Mutating a minibinder against an Aphidius gifuensis odorant-binding protein

Our target is an odorant-binding protein from Aphidius gifuensis.

Target sequence: MVIAICPATNETVDVNLKELSGGWYVTAATPVTGQVGKCLYFEIEKSENNEFIMNFTSTSYRNNQRIWWDVRGFQNGKILMAKWRLSTSAKPIGPFQHQVVAINHDEYIAIIVCATDTKHITKGQVALILSRQKILPPTILINLKTIMAKYVDRNDILDIDNTCDGITI

Starting minibinder sequence: SKIERGKELYKKLNESNKEIVEDIREALEKSEEFKFSDKRIEEILAEVVELIYNLTKKTGKLTLQGYFDVFFLTKDLMHN

Here is the predicted structure of the unmutated complex.
């Protein structure tokens, strides 16, 4: 049994938004129903005053259309605070704490998304493993899952299909 | 019907979860990306309400994972 917890400050890696910039495939994640789609991709862009944009896209299993989500936030010390919205005019959800627990900015990043109790949600965690390439080497992926098992159930960290055939990102 | 079932389940939601549904309704009504008919909005909301109901019937609240589940379902339906 794994007791899900948020990373402590000394387990959270300092990150530089400029180094995070650019494209990242989601190679594994704790499930968000398993209906997220395929070819999941973040495009991260640093803006002014420690702010950032994280355009998230996926291809729908339902109709093969490319779907996007607006994700915006700011860096507060070691922690990335981000809000997610259905469209630019929609009321956002969040902000949620995004805590980096492992990084090689040329290759991978492991993120725990944490929330405390609010009127709308019970506290919880979501794990994301991102890669500059569509496929992360299996030994690296296994090591990252081991690190993240401290925070989420390892068996819930599922591999994502990033074949991306015919998809222009 | 699916819409009538959705309305039935909506009545069973607590006020906090109803607020989530109403925020989603507003996003659908005001979407500049898509122009949804009233009927299509109710169809989307029926599915969203059913998911929220199923995810919250034990504890009354979504987990963080459940909230993203609702969010991703909504967005997928907006494209259909």
């Amino acid at each position: 049994m794994v007791i899900a917890i948020c990373p402590a400050t000394n387990e959270t890696v300092d990150v530089n938004l400029k180094e995070l910039s650019g494209g990242w495939y989601v190679t594994a994640a704790t499930p968000v129903t398993g209906q997220v789609g395929k070819c999941l991709y973040f495009e991260i862009e640093k803006s002014e005053n420690n702010e950032f944009i994280m355009n998230f896209t996926s291809t729908s299993y339902r109709n093969n259309q490319r779907i996007w989500w607006d994700v915006r936030g700011f860096q507060n010390g070691k922690i990335l605070m981000a809000k997610w919205r259905l469209s630019t005019s929609a009321k956002p959800i969040g902000p949620f704490q995004h805590q980096v627990v492992a990084i090689n900015h040329d290759e991978y990043i492991a993120i725990i998304v944490c929330a405390t109790d609010t009127k709308h949600i019970t506290k919880g965690q979501v794990a994301l493993i991102l890669s500059r390439q569509k496929i992360l080497p299996p030994t690296i992926l296994i090591n990252l899952k081991t690190i993240m098992a401290k925070y989420v159930d390892r068996n819930d960290i599922l591999d994502i299909d990033n074949t991306c055939d015919g998809i222009t990102i | 019907s699916k819409i009538e079932r959705g309305k039935e389940l909506y009545k069973k939601l607590n006020e906090s979860n109803k607020e989530i549904v109403e925020d989603i309704r507003e996003a659908l009504e005001k979407s500049e990306e898509f122009k949804f008919s009233d009927k299509r909005i109710e169809e989307i909301l029926a599915e969203v309400v059913e998911l929220i109901y199923n995810l919250t019937k034990k504890t009354g609240k979504l987990t963080l994972q459940g909230y993203f589940d609702v969010f991703f379902l909504t967005k997928d339906l907006m494209h259909n």

Every structure and every effect on binding here is a computer prediction, not a measurement.

1. We begin with Asp76Pro, in the binder's fourth helix, which is computed to be favorable. The aspartate hydrogen-bonds to target Ser60 and forms a salt bridge with target Arg62; the proline instead rests on Ser60 and makes a backbone hydrogen bond to target Asn63. Arg62 finds new partners in binder Glu47 and Leu77, while the backbone of binder Phe71 bonds to target Trp69, so these gains may outweigh the losses. This mutant becomes the parent sequence.

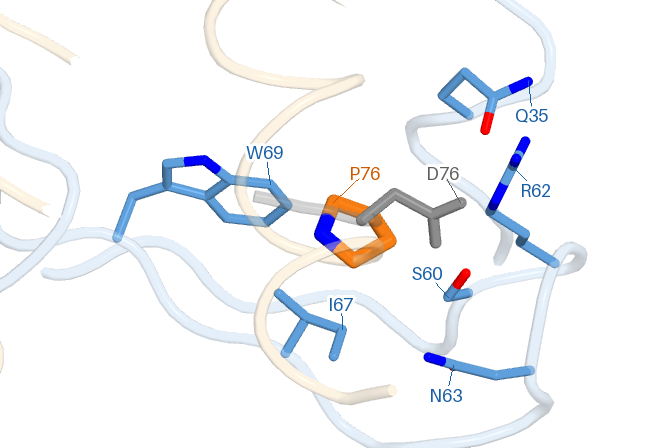
Asp76Pro, with the old side chain in gray, the new one in orange, and target residues including Ser60, Arg62 and Asn63 in blue. Only one of the repeated predictions is pictured each time, with dashes for its possible hydrogen bonds; some don't hold up in repeat predictions, and the text doesn't count them.

2. Phe68Ser, in the same helix, is expected to hurt. The phenylalanine lies against target Trp84, Phe96 and Val113, whereas serine makes no lasting contact. A small polar side chain probably leaves this hydrophobic patch uncovered, and we keep Phe68.

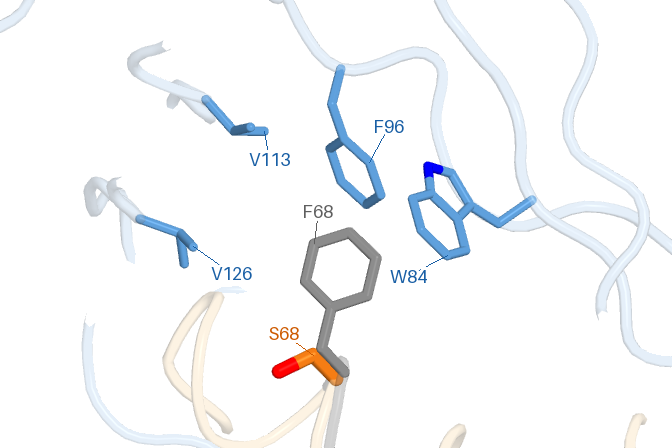
Phe68Ser beside target Trp84, Phe96, Val113 and Val126.

3. One turn along, Phe71Met is computed to be unfavorable. Methionine still touches target Trp84 and Arg85 and leans on Trp69, but it gives up the ring's contacts with target Leu86 and Ile93 and the backbone hydrogen bond to Trp69. In this setting it seems to cover less of the site, so the parent sequence stands.

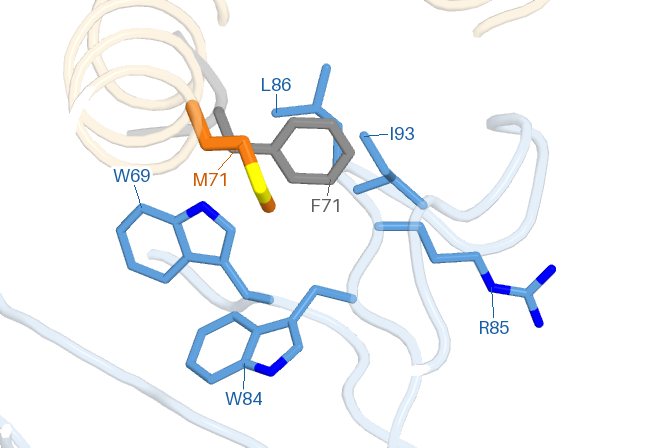
Phe71Met among target Trp69, Trp84, Arg85, Leu86 and Ile93.

4. In the second helix, the charge reversal Glu15Lys is predicted to be neutral. Neither side chain keeps in contact with the target, which may be why the charge matters so little. We stay with Glu15.

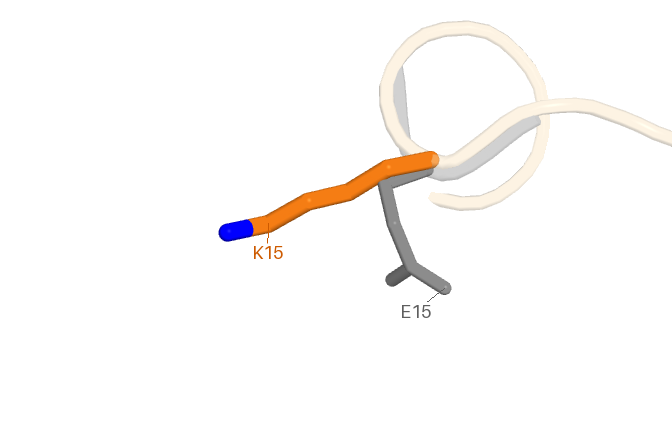
Glu15Lys, with no target residue near enough to be drawn.

5. Back in the fourth helix, we expect Asp69Pro to hurt badly. Contact at this position shifts from target Thr33 to Val32. Hydrogen bonds from binder Gln65 to target Pro31 and from binder Phe71 to target Trp69 disappear, and binder Lys75 parts from target Ile67. Proline lacks the amide hydrogen a helix relies on, and here it may distort the main binding segment. The mutation is dropped.

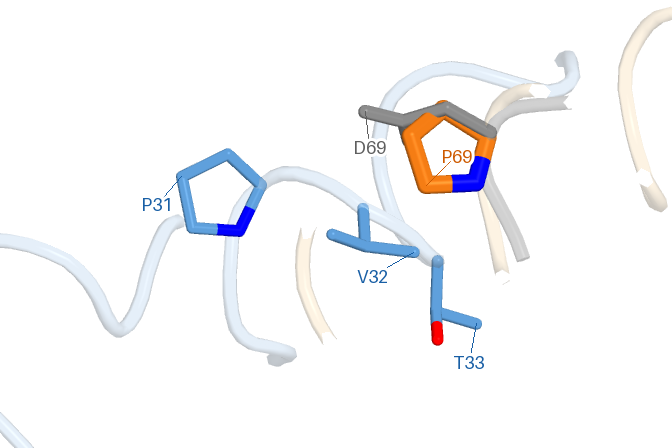
Asp69Pro next to target Pro31, Val32 and Thr33.

6. Glu47Gln, in the third helix, makes little computed difference. Removing the charge breaks the salt bridge to target Arg62, and binder Leu77 loses touch with that arginine too. These contacts therefore look dispensable, which casts doubt on them as the explanation for Asp76Pro. The parent sequence keeps Glu47.

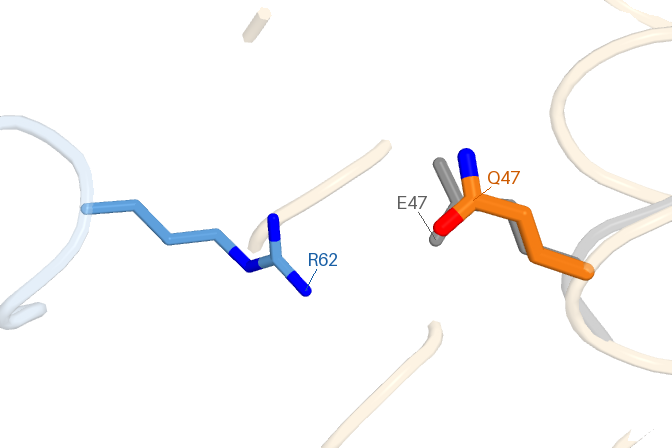
Glu47Gln and target Arg62.

7. Near the end of the fourth helix, Met78Ile is computed to be unfavorable. Methionine reaches target Leu86, while the shorter, branched isoleucine finds no steady partner. Binder Phe71 and Asn80 also lose their hydrogen bonds to target Trp69 and Asn63, respectively. Reduced reach or a poorer fit to the helix could be responsible, and we retain Met78.

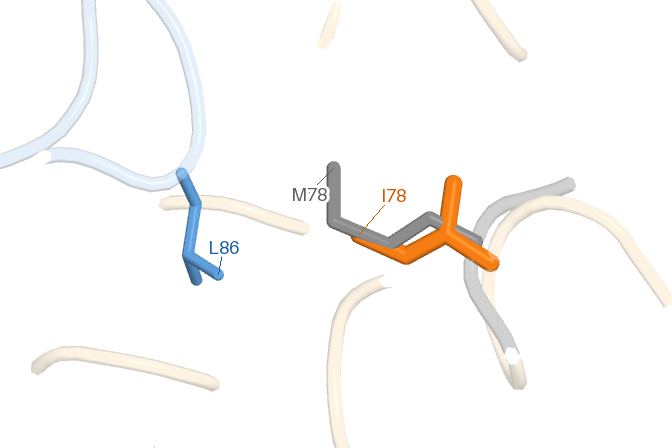
Met78Ile beside target Leu86.

8. Leu64Glu, early in that helix, is computed to be strongly unfavorable. Leucine sits in a largely nonpolar pocket that includes target Phe96, Val113, Cys114, Ala115 and Val126. Glutamate occupies the same place and even adds hydrogen bonds to the target backbone at Cys114, Ala115 and Thr122. Those bonds probably cannot repay the cost of pulling a charge out of water, so Leu64 stays.

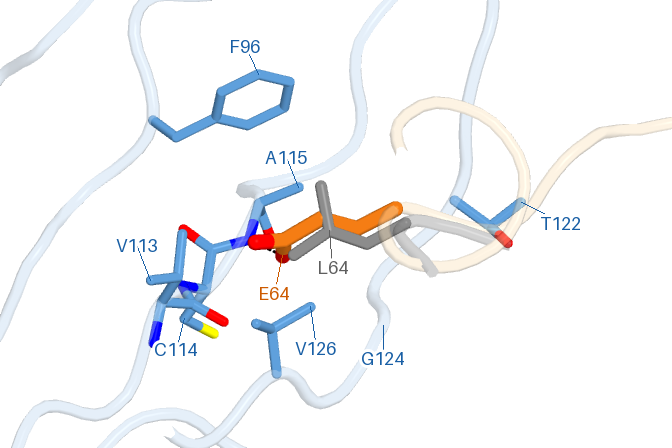
Leu64Glu among target residues including Phe96, Val113, Cys114, Ala115 and Val126.

9. Tyr67Arg, also in the fourth helix, is expected to help. Both side chains lie against target Ile93 and Ile121, as arginine's long hydrocarbon stem allows. Elsewhere, binder Lys61 gains contact with target His120, and binder Phe71 loses its backbone bond to target Trp69. The contacts do not clearly explain the gain. We carry Arg67 forward with Pro76 in the new parent sequence.

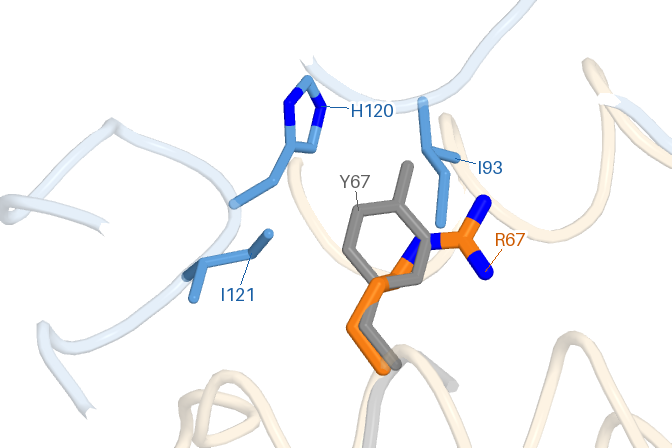
Tyr67Arg with target Ile93, His120 and Ile121.

10. Phe71Tyr adds a hydroxyl to the ring, and this mutation is expected to hurt. Tyrosine gains a hydrogen bond to the backbone of target Lys91 but loses contact with target Trp69, and binder Asp23 no longer rests against Lys91. Satisfying the hydroxyl may draw the ring out of its preferred position. We leave the parent sequence as it is.

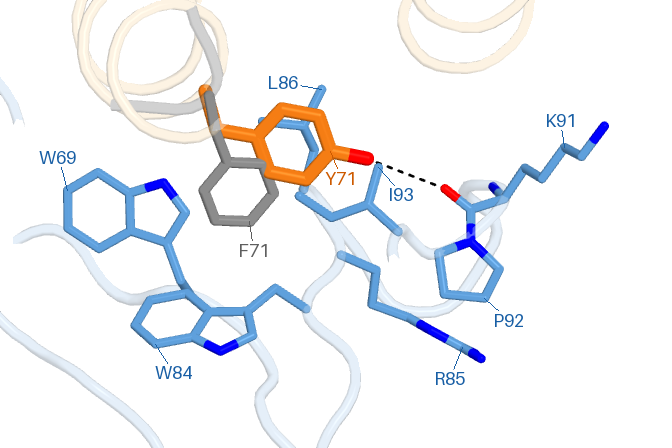
Phe71Tyr with target residues including Trp69, Trp84, Leu86, Lys91 and Ile93.

11. Phe71Met returns, now alongside Arg67, and is computed to be favorable. Methionine keeps the ring's contacts with target Trp69, Trp84, Arg85, Leu86 and Ile93 and restores the backbone hydrogen bond to Trp69. The backbone of binder His79 also bonds to target Asn63. Only position 67 distinguishes this from the third mutant, so that neighbor plausibly changes how the flexible methionine settles. This is our new parent sequence.

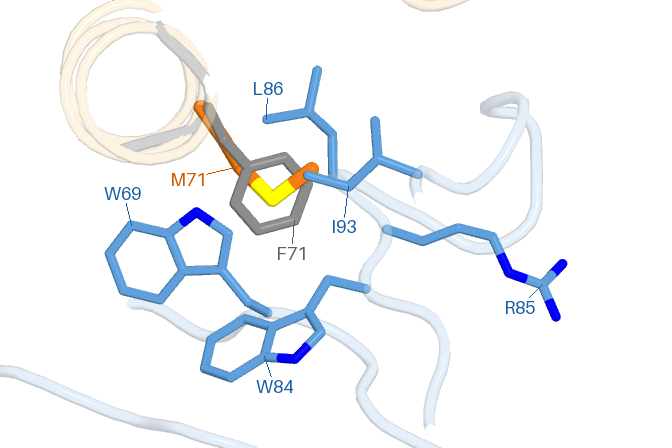
Phe71Met surrounded by target Trp69, Trp84, Arg85, Leu86 and Ile93.

12. Lys30Arg, in the second helix, leaves predicted binding about the same. Lysine only grazes target Ser89, and arginine holds no contact at all. Binder Ala27 also leaves target Ala90, apparently at little cost. We do not adopt the mutation.

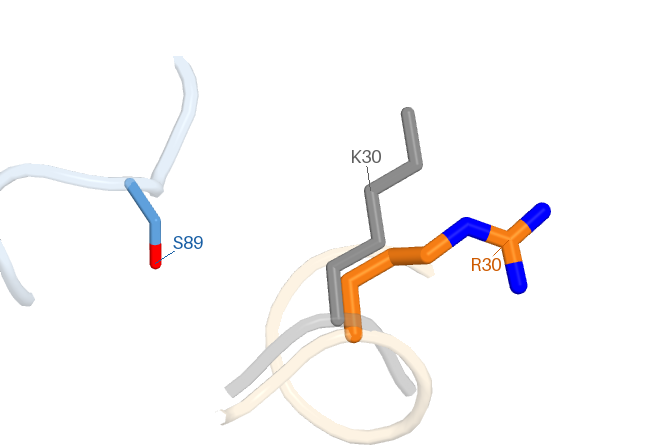
Lys30Arg near target Ser89.

13. In the fourth helix, Asp69Ser is expected neither to help nor to hurt. Aspartate merely brushes target Pro31 and Thr33, while serine sits against Thr33 and hydrogen-bonds to its backbone. That bond may simply replace one to water, and the result suggests that proline's damage here is not due to the lost charge. Asp69 remains.

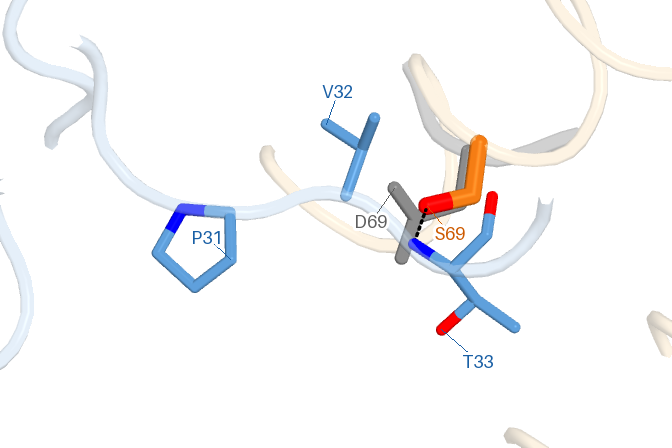
Asp69Ser alongside target Pro31, Val32 and Thr33.

14. For Glu26Pro, in the second helix, the computed effect is neutral. Neither residue engages the target steadily, so any local strain from proline may spare the interface. The parent sequence is unchanged.

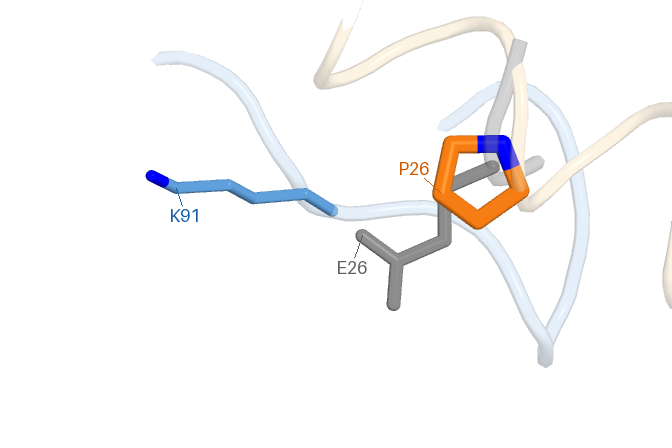
Glu26Pro near target Lys91.

15. At the binder's C-terminus, Asn80Tyr is predicted to change little. A faint contact with target Asn63 gives way to tyrosine lying against target Arg62. A chain end may be too mobile to profit from this, and we keep Asn80.

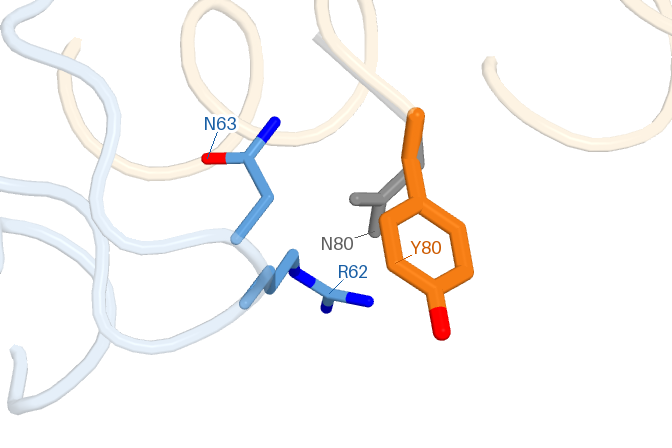
Asn80Tyr with target Arg62 and Asn63.

The best design overall is thus the eleventh mutant, carrying Tyr67Arg, Phe71Met and Asp76Pro. It is computed to be far more favorable than the start, and its interface is modelled with confidence.

Final sequence: SKIERGKELYKKLNESNKEIVEDIREALEKSEEFKFSDKRIEEILAEVVELIYNLTKKTGKLTLQGRFDVMFLTKPLMHN

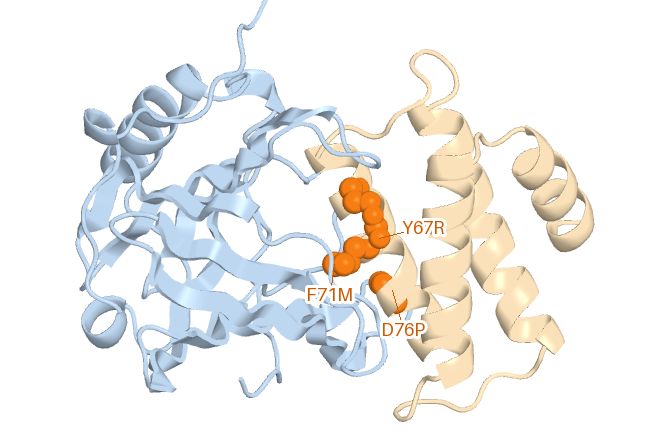
The final complex, with the target in pale blue, the binder in pale orange, and side chains that differ from the start as orange spheres.

So what does this target want from a binder? The predictions favor a nonpolar face on the fourth helix: leucine at 64 in the pocket around target Val113 and Val126, phenylalanine at 68 against target Trp84 and Phe96, and a side chain at 71 that spans target Trp69 to Ile93. At 67 they favor arginine over tyrosine, and only with that arginine does methionine beat phenylalanine at 71. They also prefer proline to aspartate at 76 and methionine to isoleucine at 78. Binder Phe72, Lys75, the loop at 61 and 62, and the second-helix residues facing target Lys91, Lys119 and His120 add contacts that no mutant tests.

The predictions argue against a negative charge at binder position 64, a small polar residue at 68, proline at 69 and tyrosine at 71. The mutations tried at 15, 26, 30, 47 and 80 make little difference. On this surface, a new hydrogen bond is not expected to make up for a poorer hydrophobic fit.